# Side-chain swaps in a minibinder for porphobilinogen deaminase

The target was porphobilinogen deaminase from Gammaproteobacteria.

Target sequence: MTSEKQLKIETQDCVIAERALNESLDGGCQVPIAGYAEIQSENLTMRGLVGEIDGQHILHHRLQGARHLAAELGKSLAQELLRQGADRILEKLK

Starting binder: MPESESERRADLLLLMIKSIRRLAADKGVELSAENRQVMRGIRRRVEGGEARPDDRRELIRALQSVKRKIRRVPAVSEEPRRVPLAIRFDD

The two are predicted to dock like this:
């Protein structure tokens, strides 16, 4: 068993989810959007945030789903952050 | 699960550090020496239980710096963010 190769495959799924989040919320270079995904068995748990530049207001949300749906999870996390008000934070970053 | 607001704050800061590093690695962007120094200092203080109010702001600045390096000449996609619905959110 090569645990290095298994870890690389798991990291790829995590990066897929994280890329999907960033692309879905991409409002330009000033937008403080971050995400981090982890694999737990066949599940991918992902946390995402959108913050104001001064750091006083940070929206943070977590979701979980099947790891083979990594891209959909990232996009869904983006939609949830927008629903919670991330669009208003992004509007203020001018 | 964090047990206190202080632990929740620390978890958020560590999350931000991990996210910035992974984003930079994924996009082939190097963190500046200044950003590396700031992030390392924050990580050490947070792991020692001494997170500070300015830490969030400094990490946001580091994230913005990384994102600025990524967007040199992108093929800007305005069109759709049509995203299939996720199977579930963590309630």

All structures and binding outcomes here were predicted by computation, and none was measured.

1. The first candidate carried L12I/Q64L/R81H/V83A. In the starting binder, the initial reference, L12 on helix 1 lay against target I58 and H60, Q64 on helix 3 hydrogen-bonded to the backbone of target Q30, and loop residues R81 and V83 made no lasting contact. The candidate was a better predicted binder and became the reference. In a shifted pose, I12 touched only H60, while L64 covered target Q30, V31 and P32. Leucine plausibly suited this largely nonpolar loop, although its effect was not isolated.

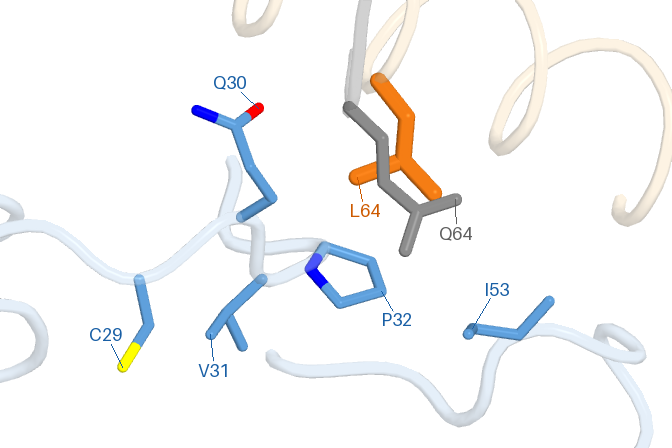
Q64L beside target C29, Q30, V31, P32 and I53, with the old side chain gray, the new one orange and target residues blue. Here and below, any dashes link polar atoms that lie close in one sampled model; the text follows the consensus of the predictions, so the two can differ.

2. Next came R8S/L15R/R56T/R57N. Binder R8 had no regular partner, and L15 rested on target Y36, R47 and L49. On helix 3, R56 touched target I58 and bonded to the G55 backbone, while R57 met target D54. This was a much poorer predicted binder, with no reliable placement on the target. Arginine at position 15 may have been repelled by target R47, though the other swaps could have contributed.

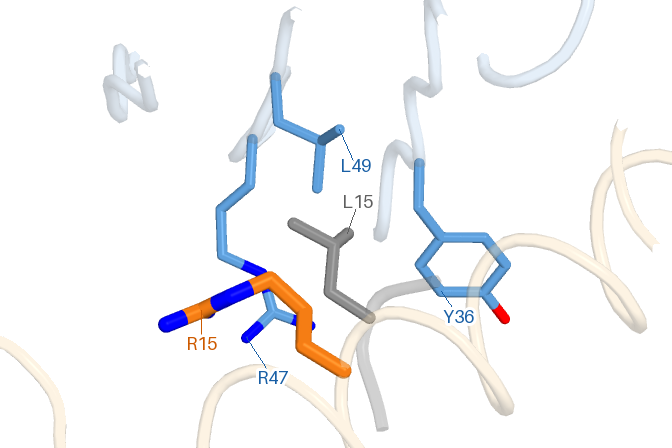
L15R overlaid on the reference pose, near target Y36, R47 and L49.

3. L15A/R22M changed two helix 1 residues that touched target Y36. Binder R22 also hydrogen-bonded to that tyrosine and formed a salt bridge with target E18. The pair gave a far poorer predicted binder, whose position remained uncertain. Alanine offers little packing surface and methionine cannot form a salt bridge, so either loss could have mattered.

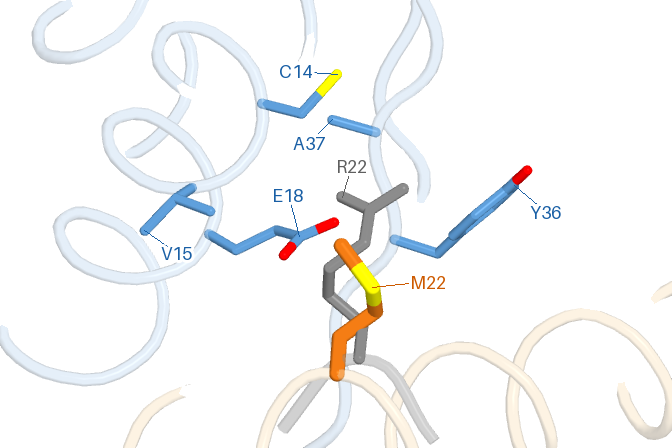
R22M with target C14, V15, E18, Y36 and A37.

4. R8T/L64Y/R68L/R71H mainly altered helix 3, where L64 covered target Q30 to P32, R68 grazed Q30, and R71 grazed G28 and Q30. Binder R8 had no stable contact. The result was a poorer predicted binder. Y64 touched target Q30 and I53 but left V31 and P32, while H71 and, faintly, L68 met target C29. Tyrosine may have fitted this loop less well than the smaller leucine.

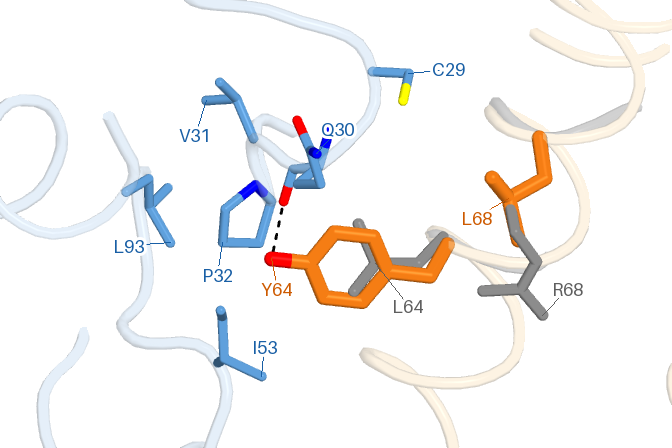
L64Y/R68L near target C29 to P32, I53 and L93.

5. R8Y/I12Q/L15E/K18Q ran along helix 1. Binder R8 was free, I12 touched target H60, and L15 lay on target Y36, R47 and L49. Binder K18 touched Y36 and paired with target E38, close to the positive R47. The candidate proved a much poorer predicted binder, and no dependable complex emerged. Replacing two nonpolar side chains with polar ones probably made this face harder to bury, even with R47 available to pair with the glutamate.

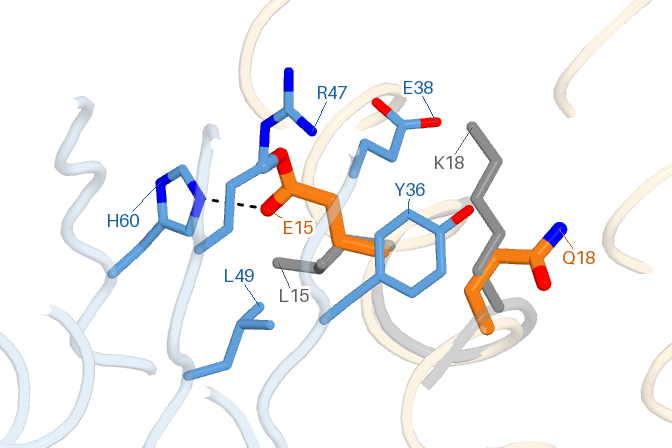
L15E/K18Q with target Y36, E38, R47, L49 and H60.

6. In R8H/D11Y/R22E/L63P, the swaps replaced the unengaged R8, a D11 that brushed target R47, the R22 paired with target E18, and an L63 resting on target P32. They produced a far poorer predicted binder without a well-defined pose. Glutamate at position 22 would face a like charge, and proline could disrupt helix 3; either might have been enough.

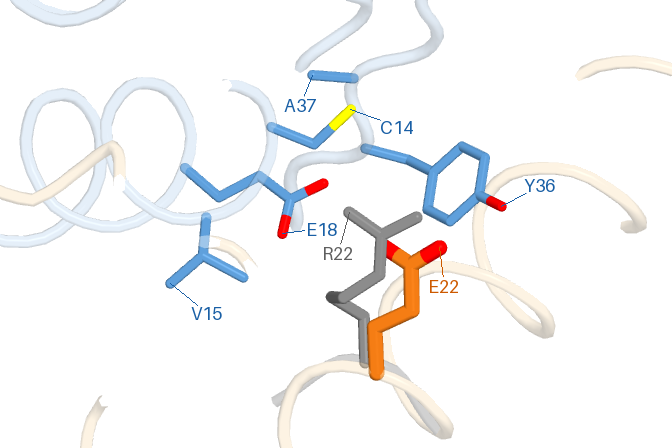
R22E overlaid on the reference pose, near target C14, V15, E18, Y36 and A37.

7. K18E/R22H/R57K/L63R followed. Binder K18 and R22 had formed salt bridges with target E38 and E18, respectively, while R57 touched target D54 and L63 touched target P32. This too was a much poorer predicted binder that could not be placed with confidence. Both salt bridges were probably lost, and arginine at position 63 would have brought charge to a nonpolar contact.

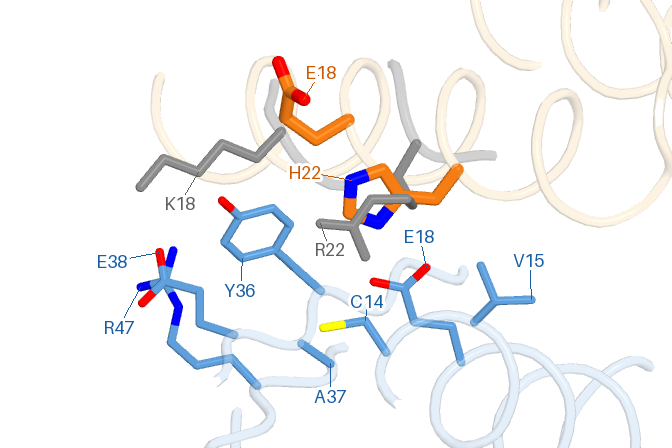
R22H/K18E among target residues including E18, Y36, E38 and R47.

8. L15R/R22W exchanged the leucine on target Y36, R47 and L49 and the arginine paired with target E18. A far poorer predicted binder resulted, again with no trustworthy pose. Tryptophan could in principle pack against Y36, but it cannot supply a positive charge for E18, and the new arginine may have sat unfavorably near R47.

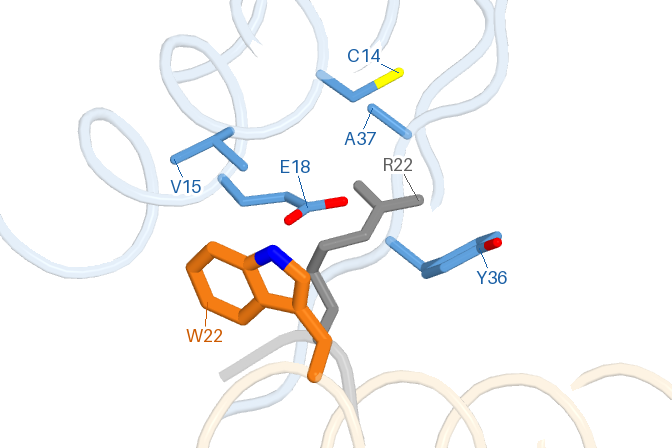
R22W overlaid on the reference pose, beside target C14, V15, E18, Y36 and A37.

9. L13A/K18G/D26V lay wholly in helix 1. Binder L13 had no persistent contact, K18 sat among target Y36, E38 and R47, and D26 touched target V15 while pairing with target R19. The candidate was a better predicted binder and took over as the reference. G18 only skimmed Y36, and V26 stayed on V15. Elsewhere, binder R8 gained a hydrogen bond to the target I58 backbone, D11 gained one to target H60, and R22 lost its bond to Y36. The two salt bridges were evidently dispensable. Removing the lysine may have eased repulsion from R47 and let the helix settle, while valine offered V15 a nonpolar partner.

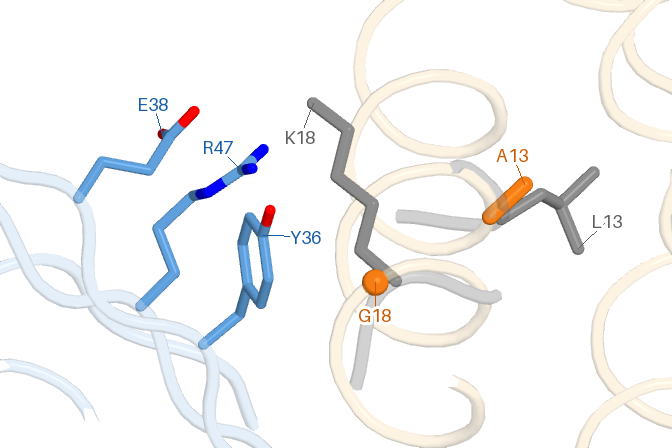
K18G/L13A with target Y36, E38 and R47.

10. G18K/S19A restored lysine where glycine had skimmed target Y36, and removed the hydroxyl of S19, which sat on target A34 and bonded to the G35 backbone. It was a poorer predicted binder. K18 packed against Y36 and A19 kept A34, but the G35 bond was gone, the pose moved, and binder R8 and D11 lost their new hydrogen bonds. Either the added bulk or the missing hydroxyl could have unseated the helix.

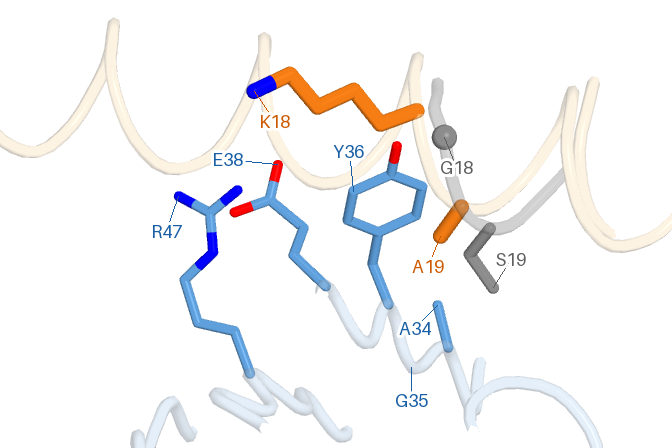
S19A/G18K beside target A34, G35, Y36, E38 and R47.

11. R8V/D11Q/S19I/R56L replaced four hydrogen-bonding residues. Binder R8, S19 and R56 had bonded to the target backbone at I58, G35 and G55, respectively, and D11 had engaged target H60 and R47. The outcome was a much poorer predicted binder. V8 and Q11 made no lasting contact, I19 pressed on target A34, Y36 and L49, and L56 touched G55 and I58 without a hydrogen bond. The pose shifted and binder L15 lost part of its packing, perhaps because isoleucine was too bulky for position 19.

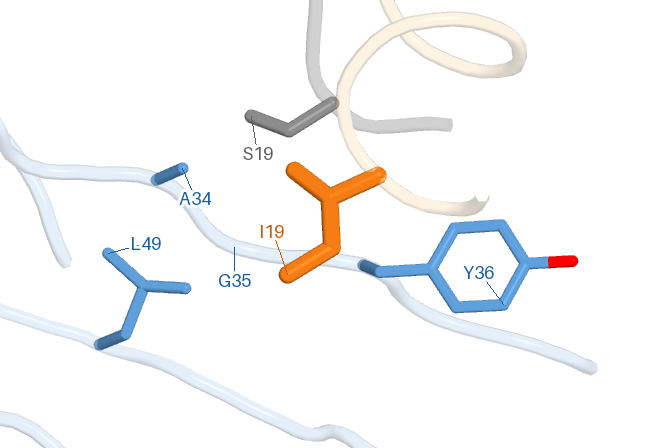
S19I with target A34, G35, Y36 and L49.

12. L15I/R56H altered the leucine spanning target G35, Y36 and R47 to L49, and the arginine bonded to the target G55 backbone. This was a comparable predicted binder, and the reference was retained. I15 kept R47 and L49, and H56 kept the packing against target I58. The G55 bond thus appeared nonessential, and a nonpolar residue of leucine's size seemed adequate at position 15.

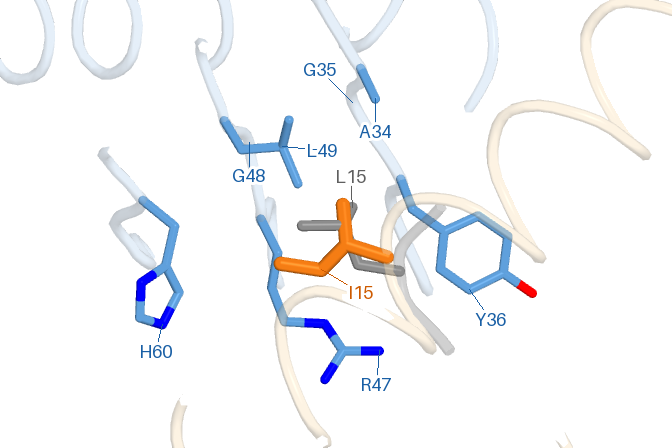
L15I among target A34 to Y36, R47 to L49 and H60.

13. I12T/S19N/R57A came next. Binder I12 had lain on target I58 and H60, S19 had bonded to target G35, and R57 had lightly touched target I53, D54 and Q56. The candidate was a far poorer predicted binder. T12 met target L49 and H60, N19 kept the G35 bond, and A57 touched D54, while binder R8 lost its bond to I58. These modest changes did not fully explain the drop, though added polarity at position 12 or bulk at 19 may have contributed.

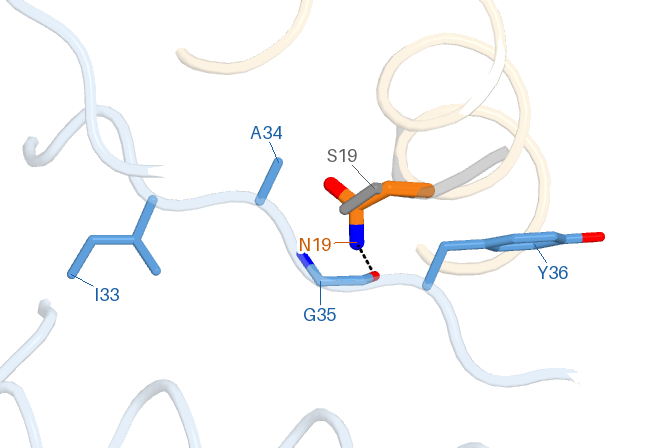
S19N beside target I33, A34, G35 and Y36.

14. R22M/R71F replaced two arginines. In this reference, R22 packed against target C14, E18 and Y36, paired with E18 and bonded to the A37 backbone, whereas R71 merely brushed target G28 and Q30. The swaps made a much poorer predicted binder with no reliable pose. Methionine at position 22 had now fared badly with two different partners, pointing to the loss of R22 as the likely cause.

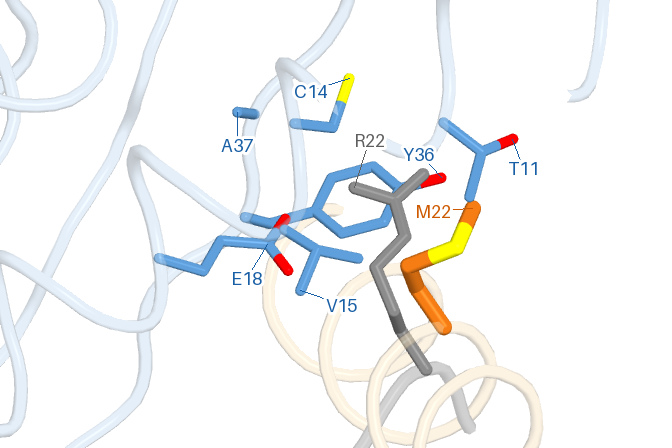
R22M overlaid on the reference pose, with target C14, V15, E18, Y36 and A37.

15. S6R/M16L changed a helix 1 serine with no regular target contact and a methionine resting on target L49. It was a better predicted binder and became the reference. R6 stayed unengaged and L16 kept L49, which binder I12 now reached too, while R22 lost contact with target C14. The less flexible leucine may have tightened the nonpolar cluster around L49, although an indirect effect of R6 could not be excluded.

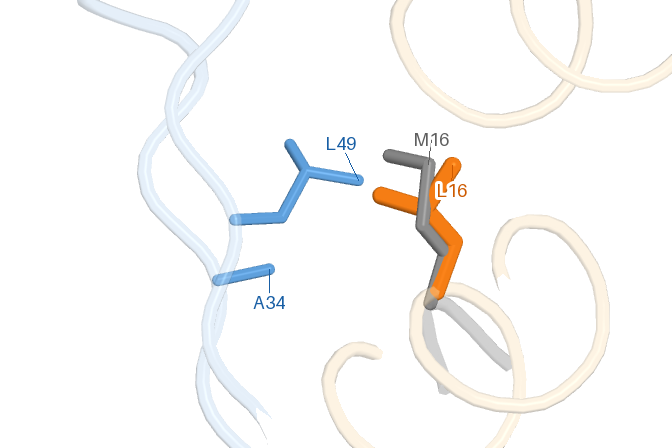
M16L beside target A34 and L49.

16. L14N/L15V/R22V/K67Q involved both contacting helices. Binder L14 had grazed target R47, L15 had covered target A34 and R47 to L49, R22 had engaged target E18, Y36 and A37, and K67 had bonded to the target backbone at V31 and I33. A far poorer predicted binder emerged. N14 made no stable contact, the valines at positions 15 and 22 kept only R47 and Y36, respectively, and Q67 scarcely reached V31 and I33. The shorter side chains probably gave up too many interactions at once.

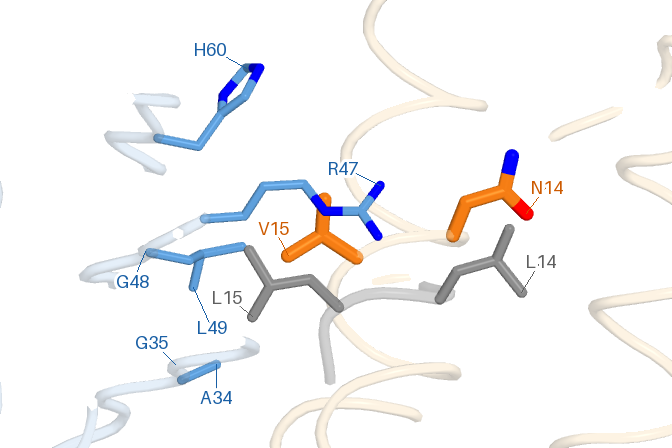
L15V/L14N with target A34, G35, R47 to L49 and H60.

17. R22Q/R68Q put glutamine in place of the arginine paired with target E18 and the one lying on target Q30. This was a poorer predicted binder. Q22 preserved the packing on target Y36 and the bond to the A37 backbone but lost E18, and Q68 only brushed Q30. Binder I12 and I60 also lost target L49 and P32, respectively, while R71 gained target C29. Glutamine seemed to do part of the work of R22, which may explain why the decline was smaller than in other candidates that replaced it.

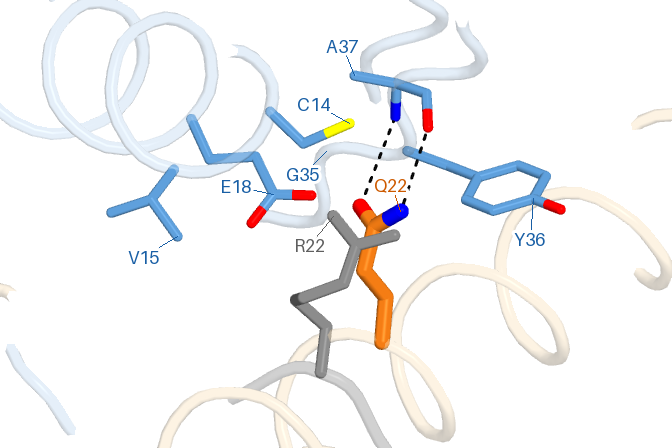
R22Q among target C14, V15, E18, G35, Y36 and A37.

Candidate 15 was the best overall, a far better predicted binder than the starting design, with a confidently modelled interface. It carried S6R/L12I/L13A/M16L/K18G/D26V/Q64L/R81H/V83A, accumulated from candidates 1, 9 and 15.

Final binder: MPESERERRADIALLLIGSIRRLAAVKGVELSAENRQVMRGIRRRVEGGEARPDDRRELIRALLSVKRKIRRVPAVSEEPHRAPLAIRFDD

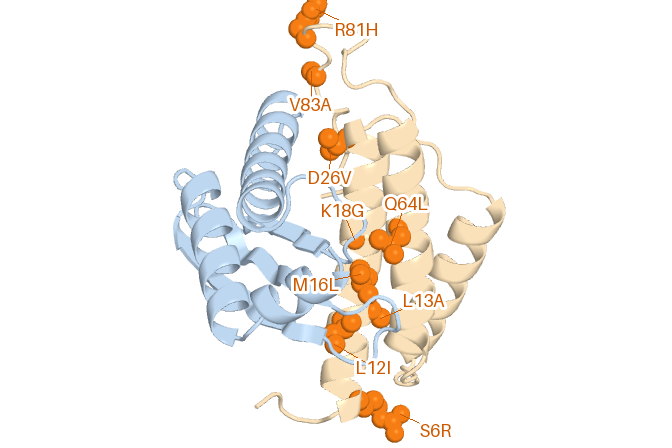
The final complex, with the target pale blue, the binder pale orange and side chains that differ from the start shown as orange spheres.

On binder helix 1, the predictions favored leucine or isoleucine at positions 12, 15 and 16, clustered around target L49, and arginine at 22 to reach target E18, Y36 and A37. They also favored glycine at 18, serine at 19 for its bond to the target G35 backbone, and valine at 26 against target V15, with R8 and D11 beside target I58 and H60. On helix 3, the preferred design set I60 and L64 against target P32 and kept K67 bonded to the neighboring backbone, while position 56 tolerated histidine.

Because swaps always came in groups, these preferences remained inferences. The predictions argued against replacing binder R22, placing charged or smaller residues at 15, making 12 polar, enlarging 19, or introducing proline or arginine at 63 or tyrosine at 64.